We begin with two sequences, the target's and the antibody's, each chain numbered sequentially from its first residue as shown.

The target, a predicted lipoprotein of the COG4315 family from Pseudomonas, possibly one domain of it: MRLLPYLALLSLCSLSACGSAMAPATSAQTDKGPVLVDGKGMTLYTFERDKNGQSLCNGNCLQKWPALLAPDGAQPHGDWTVITRRDGALQWAYKGQPLYTWYQDSKPGETTGDNEGDVWHLARP
The starting antibody Fv, VH and VL: VH: QVQLQQWGAGLLKPSETLSLTCGVYGESLSGKVWSWVRQPPGKRLEWIGEINHKGITIYHPSLKSRVTISLDMSKNQFSLNLTSVTAADTAVYFCARQDKALSWALDPWGQGTLVTVSS VL: DIQMTQSPSFVSASVGDRVTITCRASQGISRNLAWYQQKPGKAPKLVIYAASNLHSGVPSRFSGSGSGTEFTLTISSLQPEDFATYYCQHRVDDISFGQGTKLEIK

Co-folded model of the target and the binder:
């Protein structure tokens, strides 16, 4: 009986699935190339003025660029880190860059926040 | 040539709801962002909020709990409702268009409506 | 929040004068700044967008410059119709206006 290979595959599949399922964003193709997307498939962006893993998008900025929130107890892993925002909420960062959505994108595949004010850019895998 | 014209009641009592409408003439609402701005007597311009043609709104945080901006695509109009007014809401209210071609600057503007809240 | 501060608050000037009005942002806004002219009892009119682009129909005596945190509006030879209040405005992380600069005839 090959039950041991299934258990090993399930264990390896669980490790691989846990790693993939625990990623706060995935890659998606757009007409502007590959971008990171959130769990709803919405395009993610970086803010050029964010420095050293700190978010400088607060107040009214946050109304237009909602942060990619991390749940309480979220653990850093790989290129993913967690920052604490000014208001105490937790935000995901990828390769040291805090991530956001754009309020004018209404469905997956839209990238209308790219180059807004020359300081907002598509988040790349 | 795009023109914005606005209308609504200009005299309110405290606790009433401010209601203004802006008609857009010479283009459709599509592809633009539509804004309300106010100016209290002798003070600076204050942005209230905006709505895009998909109905997505964003409001100034200090007004968010009291403000509603709405579209009527069939009439080519957008509106402002501000609830529970006080004397601090006395201002000239303007509608305006934001266009990406102008880096989202405000042009054109409606003619303005003075709203006075008295008691 | 990005705060906009204009200076001076008042300018007293004569026809033909060169006038410069300054707008300072509390944080960098790249070129995301507009200038508006407002006459008493009227809606504002767009003069300059994206820091230096002259809006259609605005006389060439108006010019804008700056990037980052410091911006200027210049009127090279003041005309009678230029007496008004001028406002700067940014739209990066929010929308806010400067407090205004009133340009009066001397």
């Amino acid at each position: 009986m090959r039950l041991l290979p299934y258990l090993a595959l399930l264990s390896l599949c669980s490790l691989s699935a846990c790693g993939s399922a625990m990623a706060p964003a995935t890659s998606a193709q757009t007409d502007k190339g590959p971008v990171l997307v959130d769990g709803k498939g919405m395009t993610l962006y970086t803010f050029e003025r964010d420095k050293n893993g700190q978010s400088l998008c607060n107040g009214n900025c946050l109304q237009k660029w909602p942060a990619l929130l991390a749940p309480d107890g979220a653990q850093p892993h790989g290129d993913w880190t967690v920052i604490t925002r000014r208001d105490g909420a937790l935000q995901w960062a990828y390769k040291g860059q805090p991530l956001y959505t754009w309020y004018q994108d209404s469905k997956p595949g839209e990238t209308t926040g790219d180059n807004e004010g020359d300081v907002w850019h598509l988040a790349r895998p | 040539q795009v023109q914005l014209q606005q209308w609504g009641a200009g005299l309110l009592k405290p606790s009433e709801t401010l209601s203004l409408t802006c008609g857009v003439y010479g283009e459709s609402l599509s592809g633009k962002v539509w804004s309300w701005v106010r100016q209290p007597p002798g003070k600076r311009l204050e942005w209230i909020g905006e709505i895009n043609h998909k109905g997505i709104t964003i409001y100034h945080p200090s007004l968010k709990s009291r403000v509603t901006i709405s579209l009527d695509m069939s009439k080519n109009q957008f509106s402002l409702n501000l609830t529970s007014v006080t004397a601090a809401d006395t201002a000239v209210y303007f509608c305006a268009r934001q266009d990406k071609a102008l880096s989202w600057a405000l042009d054109p503007w409606g003619q303005g409506t003075l709203v006075t809240v008295s008691s | 929040d990005i705060q906009m501060t204009q200076s001076p608050s008042f300018v007293s000037a004569s026809v033909g004068d060169r006038v410069t009005i300054t707008c300072r942002a509390s944080q960098g806004i790249s070129r995301n700044l507009a200038w508006y002219q407002q006459k008493p009892g009227k809606a504002p009119k767009l003069v300059i967008y994206a820091a230096s682009n002259l809006h259609s129909g605005v006389p060439s005596r108006f010019s804008g410059s700056g990037s980052g945190t410091e911006f200027t509006l210049t009127i090279s030879s003041l005309q009678p119709e230029d007496f008004a209040t001028y406002y700067c405005q940014h739209r990066v992380d929010d929308i806010s206006f400067g407090q205004g600069t009133k340009l009066e005839i001397k």

No binding experiment stands behind these notes: the structures and the effects of every substitution alike are computed by models.

The modelled site on the target combines several surfaces. A helical stretch offers N60, C61, Q63 and K64. Strand residues F47 and W120 add aromatic surface, and the loops bring R49, W65, Y103, Q104, S106, E116, G117, D118 and V119. It is therefore a mixed site, with greasy patches beside charges of both signs.

In the starting design, VH covers one side. E50 hydrogen-bonds to target Y103, K54 to S106 and W104 to E116, while I56 and I58 lie against Y103, I58 also reaching Q63 and K64. VL covers the other side: N32 hydrogen-bonds to the backbone of G117, D94 bonds to N60, D93 pairs backbone to backbone with C61, and R91 sits near K64. This design is the first current lead.

Round 1 makes one substitution, VL D93→H. The predicted effect is close to nil, so the current lead stays as it is. D93, in CDR-L3, gives up its backbone pairing with target C61. H93 still rests on C61, adds contact with F47, and makes a hydrogen bond to K64 through its own backbone. The likely reading is that these gains and losses roughly cancel.

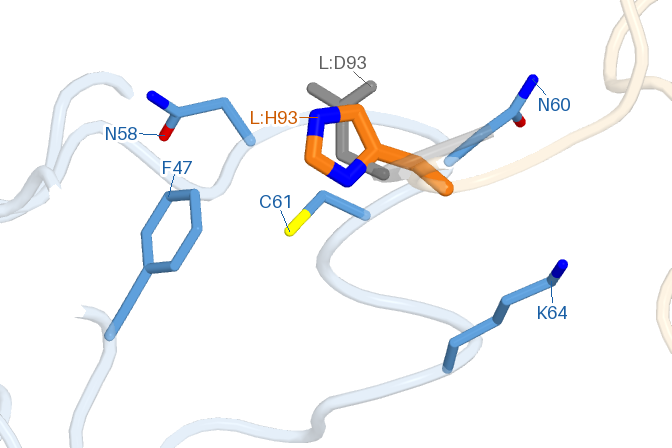
VL D93→H, with the old side chain in gray, the new one in orange and target residues including F47, C61 and K64 in blue. In every panel, a dashed line is a polar contact in that particular model; the discussion ignores those that don't recur across predictions.

Round 2 tests VH I58→E. The variant is far less likely to bind, by the model, and is not kept. In the current lead, I58 of CDR-H2 nestles against target Q63, K64 and Y103. The model cannot place the variant with confidence, so there are no reliable new contacts to read. One might hope that a glutamate would attract K64, but the more probable story is that a charged side chain is a poor replacement for a greasy one in this packed spot.

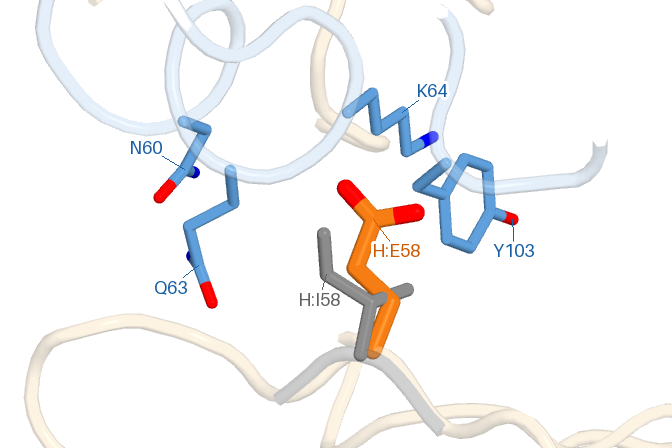
VH I58→E, laid onto the earlier design's pose, with target residues N60, Q63, K64 and Y103.

Round 3 combines four substitutions: VH N52→L + VH W104→L + VL R91→N + VL V92→E. The combination underperforms in silico by a wide margin, and the current lead stands. Before the change, W104 hydrogen-bonds to target E116, R91 lies near K64, N52 grazes Q104, and V92 lightly touches R49, W65, V119 and W120. Again the model finds no trustworthy placement for the variant. Leucine cannot make tryptophan's hydrogen bond, which may contribute, but the four changes cannot be told apart here.

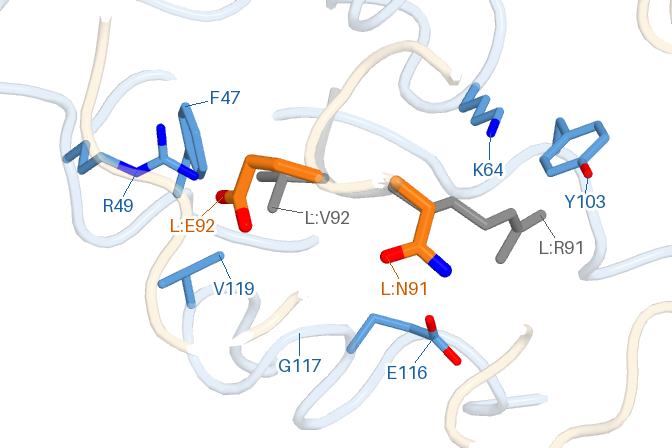
VL R91→N and V92→E, laid onto the earlier design's pose, with target residues including F47, R49, K64 and V119.

Round 4 returns to a single position, VL V92→F. This one is predicted to bind better, and F92 is carried forward in the new current lead. V92, in CDR-L3, makes only light contact with the target. F92 packs properly against F47, R49 and V119. A larger, aromatic side chain probably covers more of this largely apolar pocket than valine can.

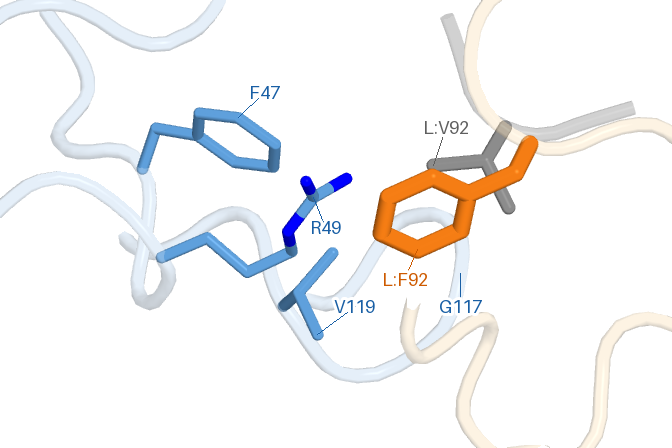
VL V92→F, with target residues F47, R49, G117 and V119.

Round 5 tries VL R31→K. The modelled interaction is essentially unchanged, and R31 is retained. This CDR-L1 residue only brushes target D118, and K31 makes no lasting contact at all. Both side chains are positively charged, which may be why the exchange costs so little opposite an acidic residue.

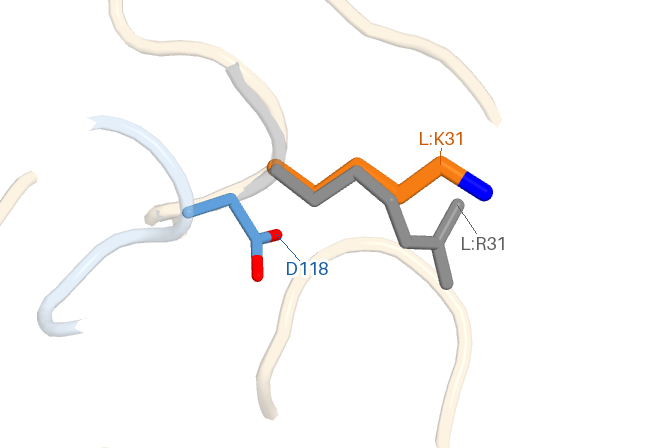
VL R31→K, with target residue D118.

Round 6 pairs VH H53→F + VL D93→H. The pair outperforms the current lead in silico, and both substitutions are carried forward. In CDR-H2, H53 has no steady contact with the target, and F53 just reaches S106. In CDR-L3, H93 exchanges the backbone pairing with C61 for packing on F47, C61 and W120. Elsewhere, VH W104 now packs on Q104, and the backbone of VL G28 hydrogen-bonds to R49. Histidine's ring plausibly suits the aromatic neighbors F47 and W120. Yet D93→H was neutral in round 1, before F92 was present, so the gain may come from F53, from the altered background or from the two together.

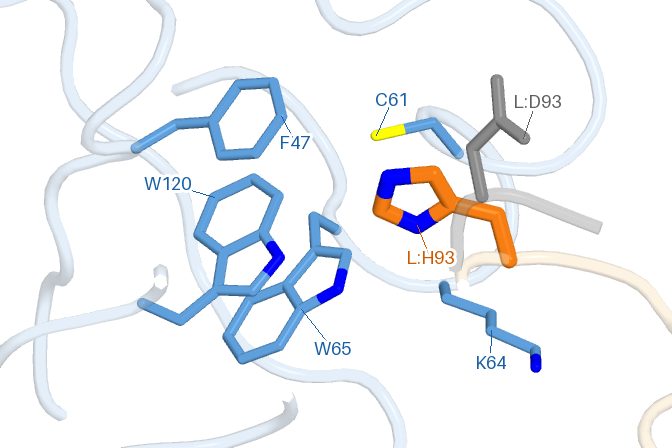
VL D93→H, with target residues including F47, C61, K64 and W120.

Round 7 goes back to CDR-H2 with VH I58→M. The predicted effect is negative, and I58 stays. In the current lead, I58 packs on target N60, Q63 and K64; M58 keeps Q63 and K64 but loses N60. Methionine is as greasy as isoleucine but longer and more flexible, so it may simply fill this space less well.

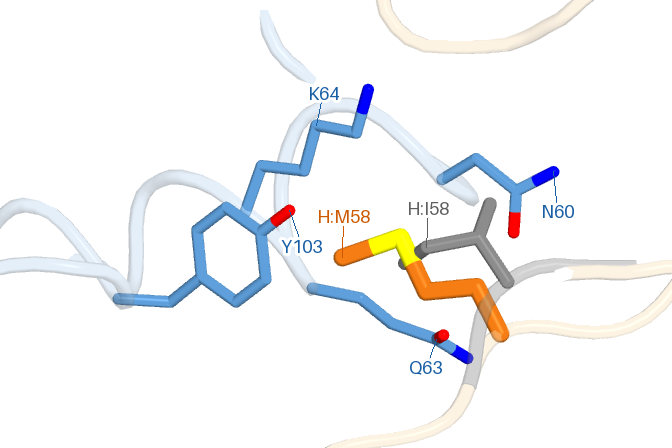
VH I58→M, with target residues N60, Q63, K64 and Y103.

Round 8 examines VL F92→Y. The variant is predicted to bind worse, and F92 remains. The contacts do not make the reason obvious. Y92 still packs on target R49 and V119 and even adds F47. Nearby, VL Q27 gains a hydrogen bond to R49 while the backbone of G28 loses its own. The only chemical difference is a hydroxyl group, so perhaps this pocket does not welcome the extra polarity.

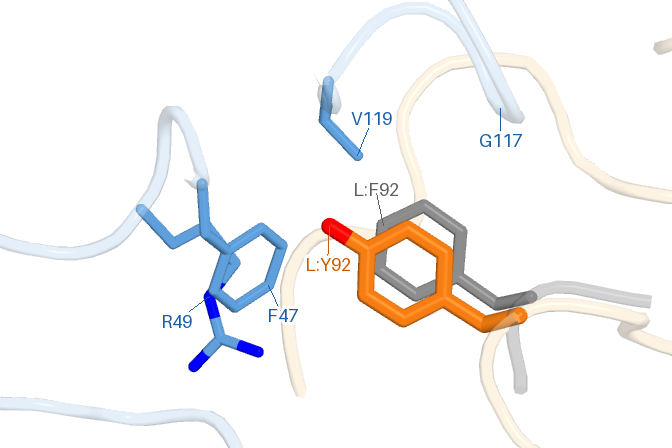
VL F92→Y, with target residues F47, R49, G117 and V119.

Round 9 changes two neighbors in CDR-L1, VL R31→G + VL N32→F. The modelled interaction gets much weaker, and neither substitution is kept. G31 loses the light touch on target D118. F32 packs on E116 and G117, but the hydrogen bond from N32 to the backbone of G117 is gone, as is the one from VL S30 to D118. A bulky aromatic in place of a small polar residue may disturb this loop, and the lost positive charge near D118 may add to the harm. The pair does not let us divide the blame.

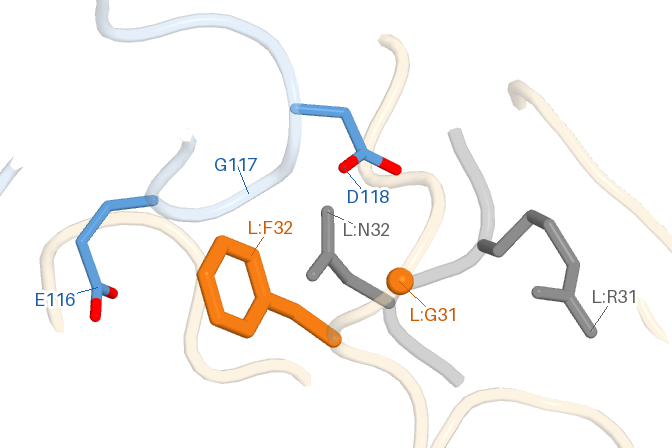
VL R31→G and N32→F, with target residues E116, G117 and D118.

Round 10 brings together VH I58→F + VL G28→S + VL I29→R + VL S30→R. By the model, this variant is far less likely to bind, and the current lead is untouched. F58 swaps N60 for Y103 while keeping Q63 and K64. In CDR-L1, the backbone bond from G28 to target R49 disappears, R29 settles beside R49 with the same charge, and R30 packs on V119 instead of bonding to D118. VL N32 and H93 also lose contacts. Crowding positive charge around R49 is a reasonable suspect, though F58 changes at the same time.

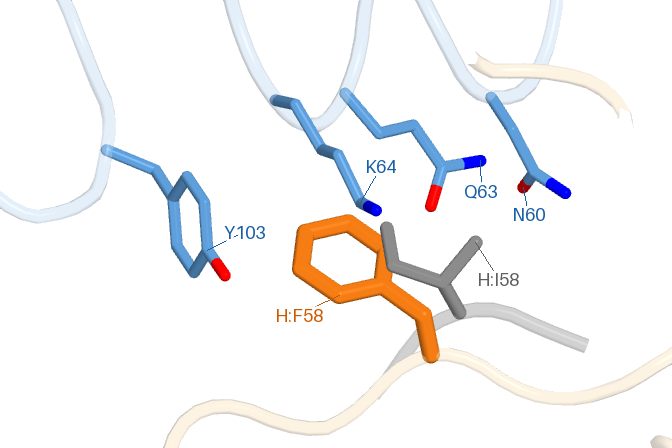
VH I58→F, with target residues N60, Q63, K64 and Y103.

Round 11 isolates VL R91→N. The variant is predicted to bind better, and N91 joins the current lead. R91, in CDR-L3, sits close to target K64, positive beside positive. N91 touches nothing steadily, so the improvement does not come from a new contact of its own. Relief from the repulsion between like charges is the natural inference.

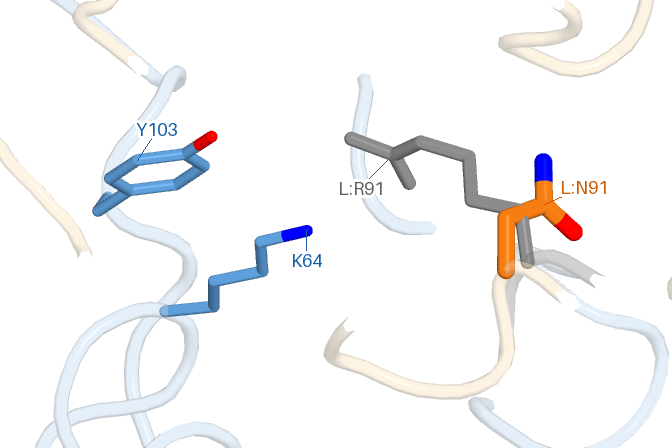
VL R91→N, with target residues K64 and Y103.

Round 12 makes four substitutions, VH I56→G + VH T57→H + VL R31→S + VL F92→L. The predicted effect is strongly negative, and all four are dropped. G56 barely reaches target Y103, where I56 packs; H57 loses a slight contact with Q63; S31 no longer touches D118; and L92 keeps only faint contact with G117 and V119, leaving F47 and R49. VH K54 trades its bonds to the backbones of Y103 and D105 for one to S106. Lost side-chain bulk at 56 and 92 probably matters, but the set cannot say how much each change costs.

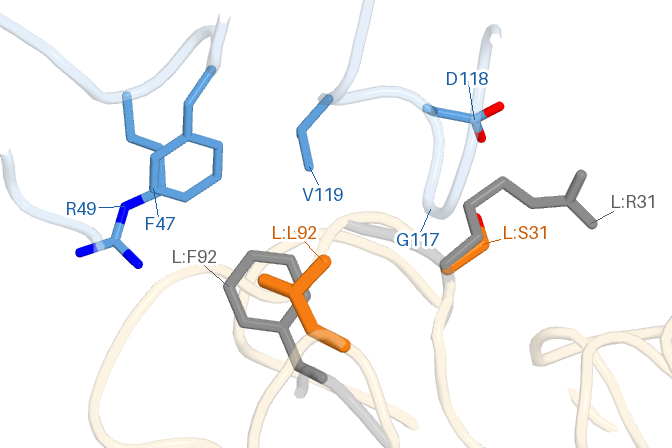
VL R31→S and F92→L, with target residues including F47, R49, D118 and V119.

Round 13 tests VH I58→V. In silico it performs on a par with the current lead, which therefore keeps I58. V58 holds on to target N60 and K64 but gives up Q63, and VL F92 loses its packing on R49. Valine is slightly smaller, yet equally apolar and compact, which may explain why the change is tolerated.

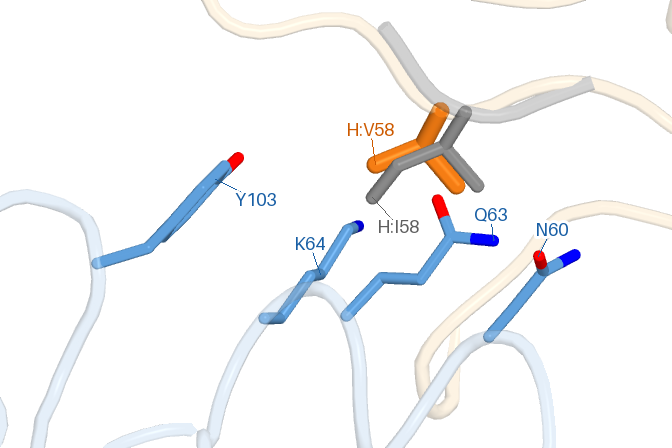
VH I58→V, with target residues N60, Q63, K64 and Y103.

Round 14 repeats that substitution in company: VH I58→V + VH Q98→K + VL N32→S + VL I95→S. Together they are predicted to bind better, and all four enter the current lead. V58 packs on target N60 and K64 as before. S32 loses the hydrogen bond to the backbone of G117, K98 arrives near K64 with the same charge, and position 95 has no steady contact before or after. On the credit side, VH N52 hydrogen-bonds to Q104, F53 packs on S106, and the backbone of T57 bonds to Q63. Since I58→V alone is neutral, the gain presumably needs at least one of the other three, but the contacts do not show which.

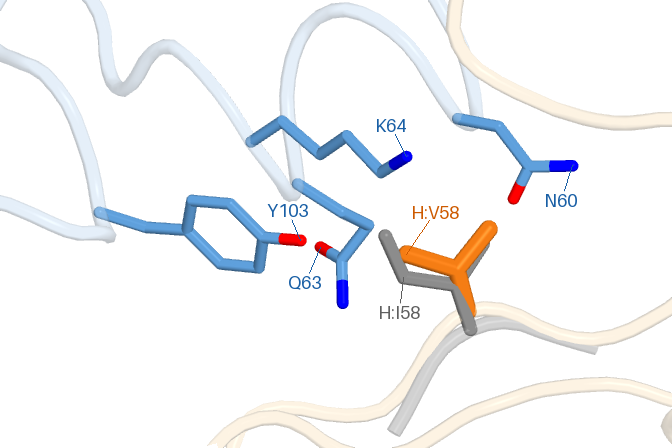
VH I58→V, with target residues N60, Q63, K64 and Y103.

Round 15 joins VH V33→E + VL D94→F. The pair is predicted to bind far worse, and the current lead holds. E33, in CDR-H1, gains a hydrogen bond to target Q104. F94, in CDR-L3, still packs on N60 but cannot keep the hydrogen bond that D94 makes there. Around them, VH N52 loses Y103, and F53 loses Q104 and S106. Swapping an apolar residue for a charged one, and a charged one for an apolar one, may upset both places, but the two effects are not separated.

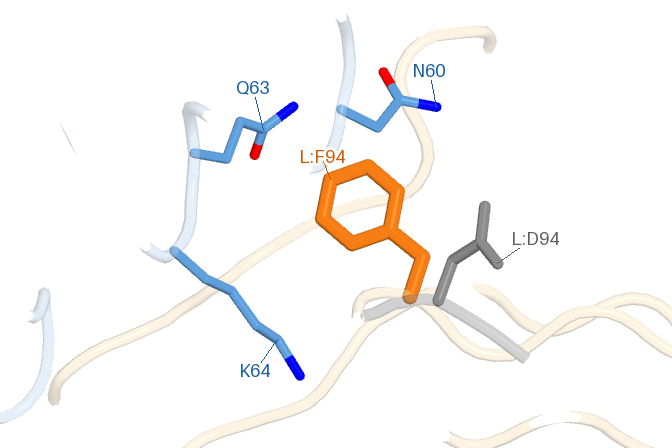
VL D94→F, with target residues N60, Q63 and K64.

The overall best is thus the lead from round 14, predicted to bind far better than the start. It carries VH H53→F, I58→V and Q98→K, with VL N32→S, R91→N, V92→F, D93→H and I95→S: VH: QVQLQQWGAGLLKPSETLSLTCGVYGESLSGKVWSWVRQPPGKRLEWIGEINFKGITVYHPSLKSRVTISLDMSKNQFSLNLTSVTAADTAVYFCARKDKALSWALDPWGQGTLVTVSS VL: DIQMTQSPSFVSASVGDRVTITCRASQGISRSLAWYQQKPGKAPKLVIYAASNLHSGVPSRFSGSGSGTEFTLTISSLQPEDFATYYCQHNFHDSSFGQGTKLEIK

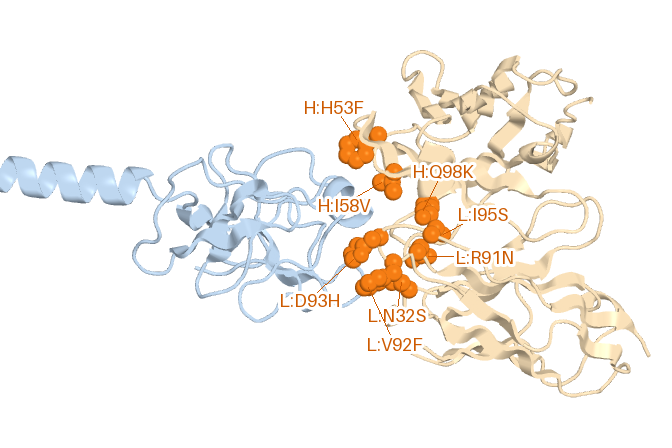
The whole final complex, with the target in pale blue, the binder in pale orange and the side chains that differ from the start as orange spheres.

What, then, does this target want from a binder? The predictions favor an aromatic, apolar residue at VL 92, against R49 and V119. Phenylalanine beats both valine and tyrosine there, while leucine and glutamate appear only in failing combinations. Beside it, H93 suits F47, C61 and W120 in the final model, though its benefit is seen only together with F53.

VH 58 favors a compact apolar side chain near N60 and K64. Isoleucine and valine are about equal; methionine is worse, glutamate much worse, and phenylalanine fails in a mixed set. Around it, the final model uses F53 against Q104 and S106, I56 against Y103, and N52 and K54 as hydrogen-bonding partners for the Y103 to D105 loop.

Charge needs matching. Near K64, the predictions favor neutral N91 over arginine, and E50 forms a salt bridge with K64 in the final model. K98 is a caution against making this a strict rule, since it sits near K64 in a successful set. Opposite the acidic residues, K100 and W104 engage E116, while S30 and R31 engage D118; lysine serves about as well as arginine at 31. D94 is worth keeping for its hydrogen bond to N60, although its replacement was tested only alongside another change.

The things to avoid are a charge at VH 58, a positive charge at VL 91 and, more tentatively, added arginines near R49, a bulky aromatic at VL 32 and the loss of side-chain bulk at VH 56 or VL 92.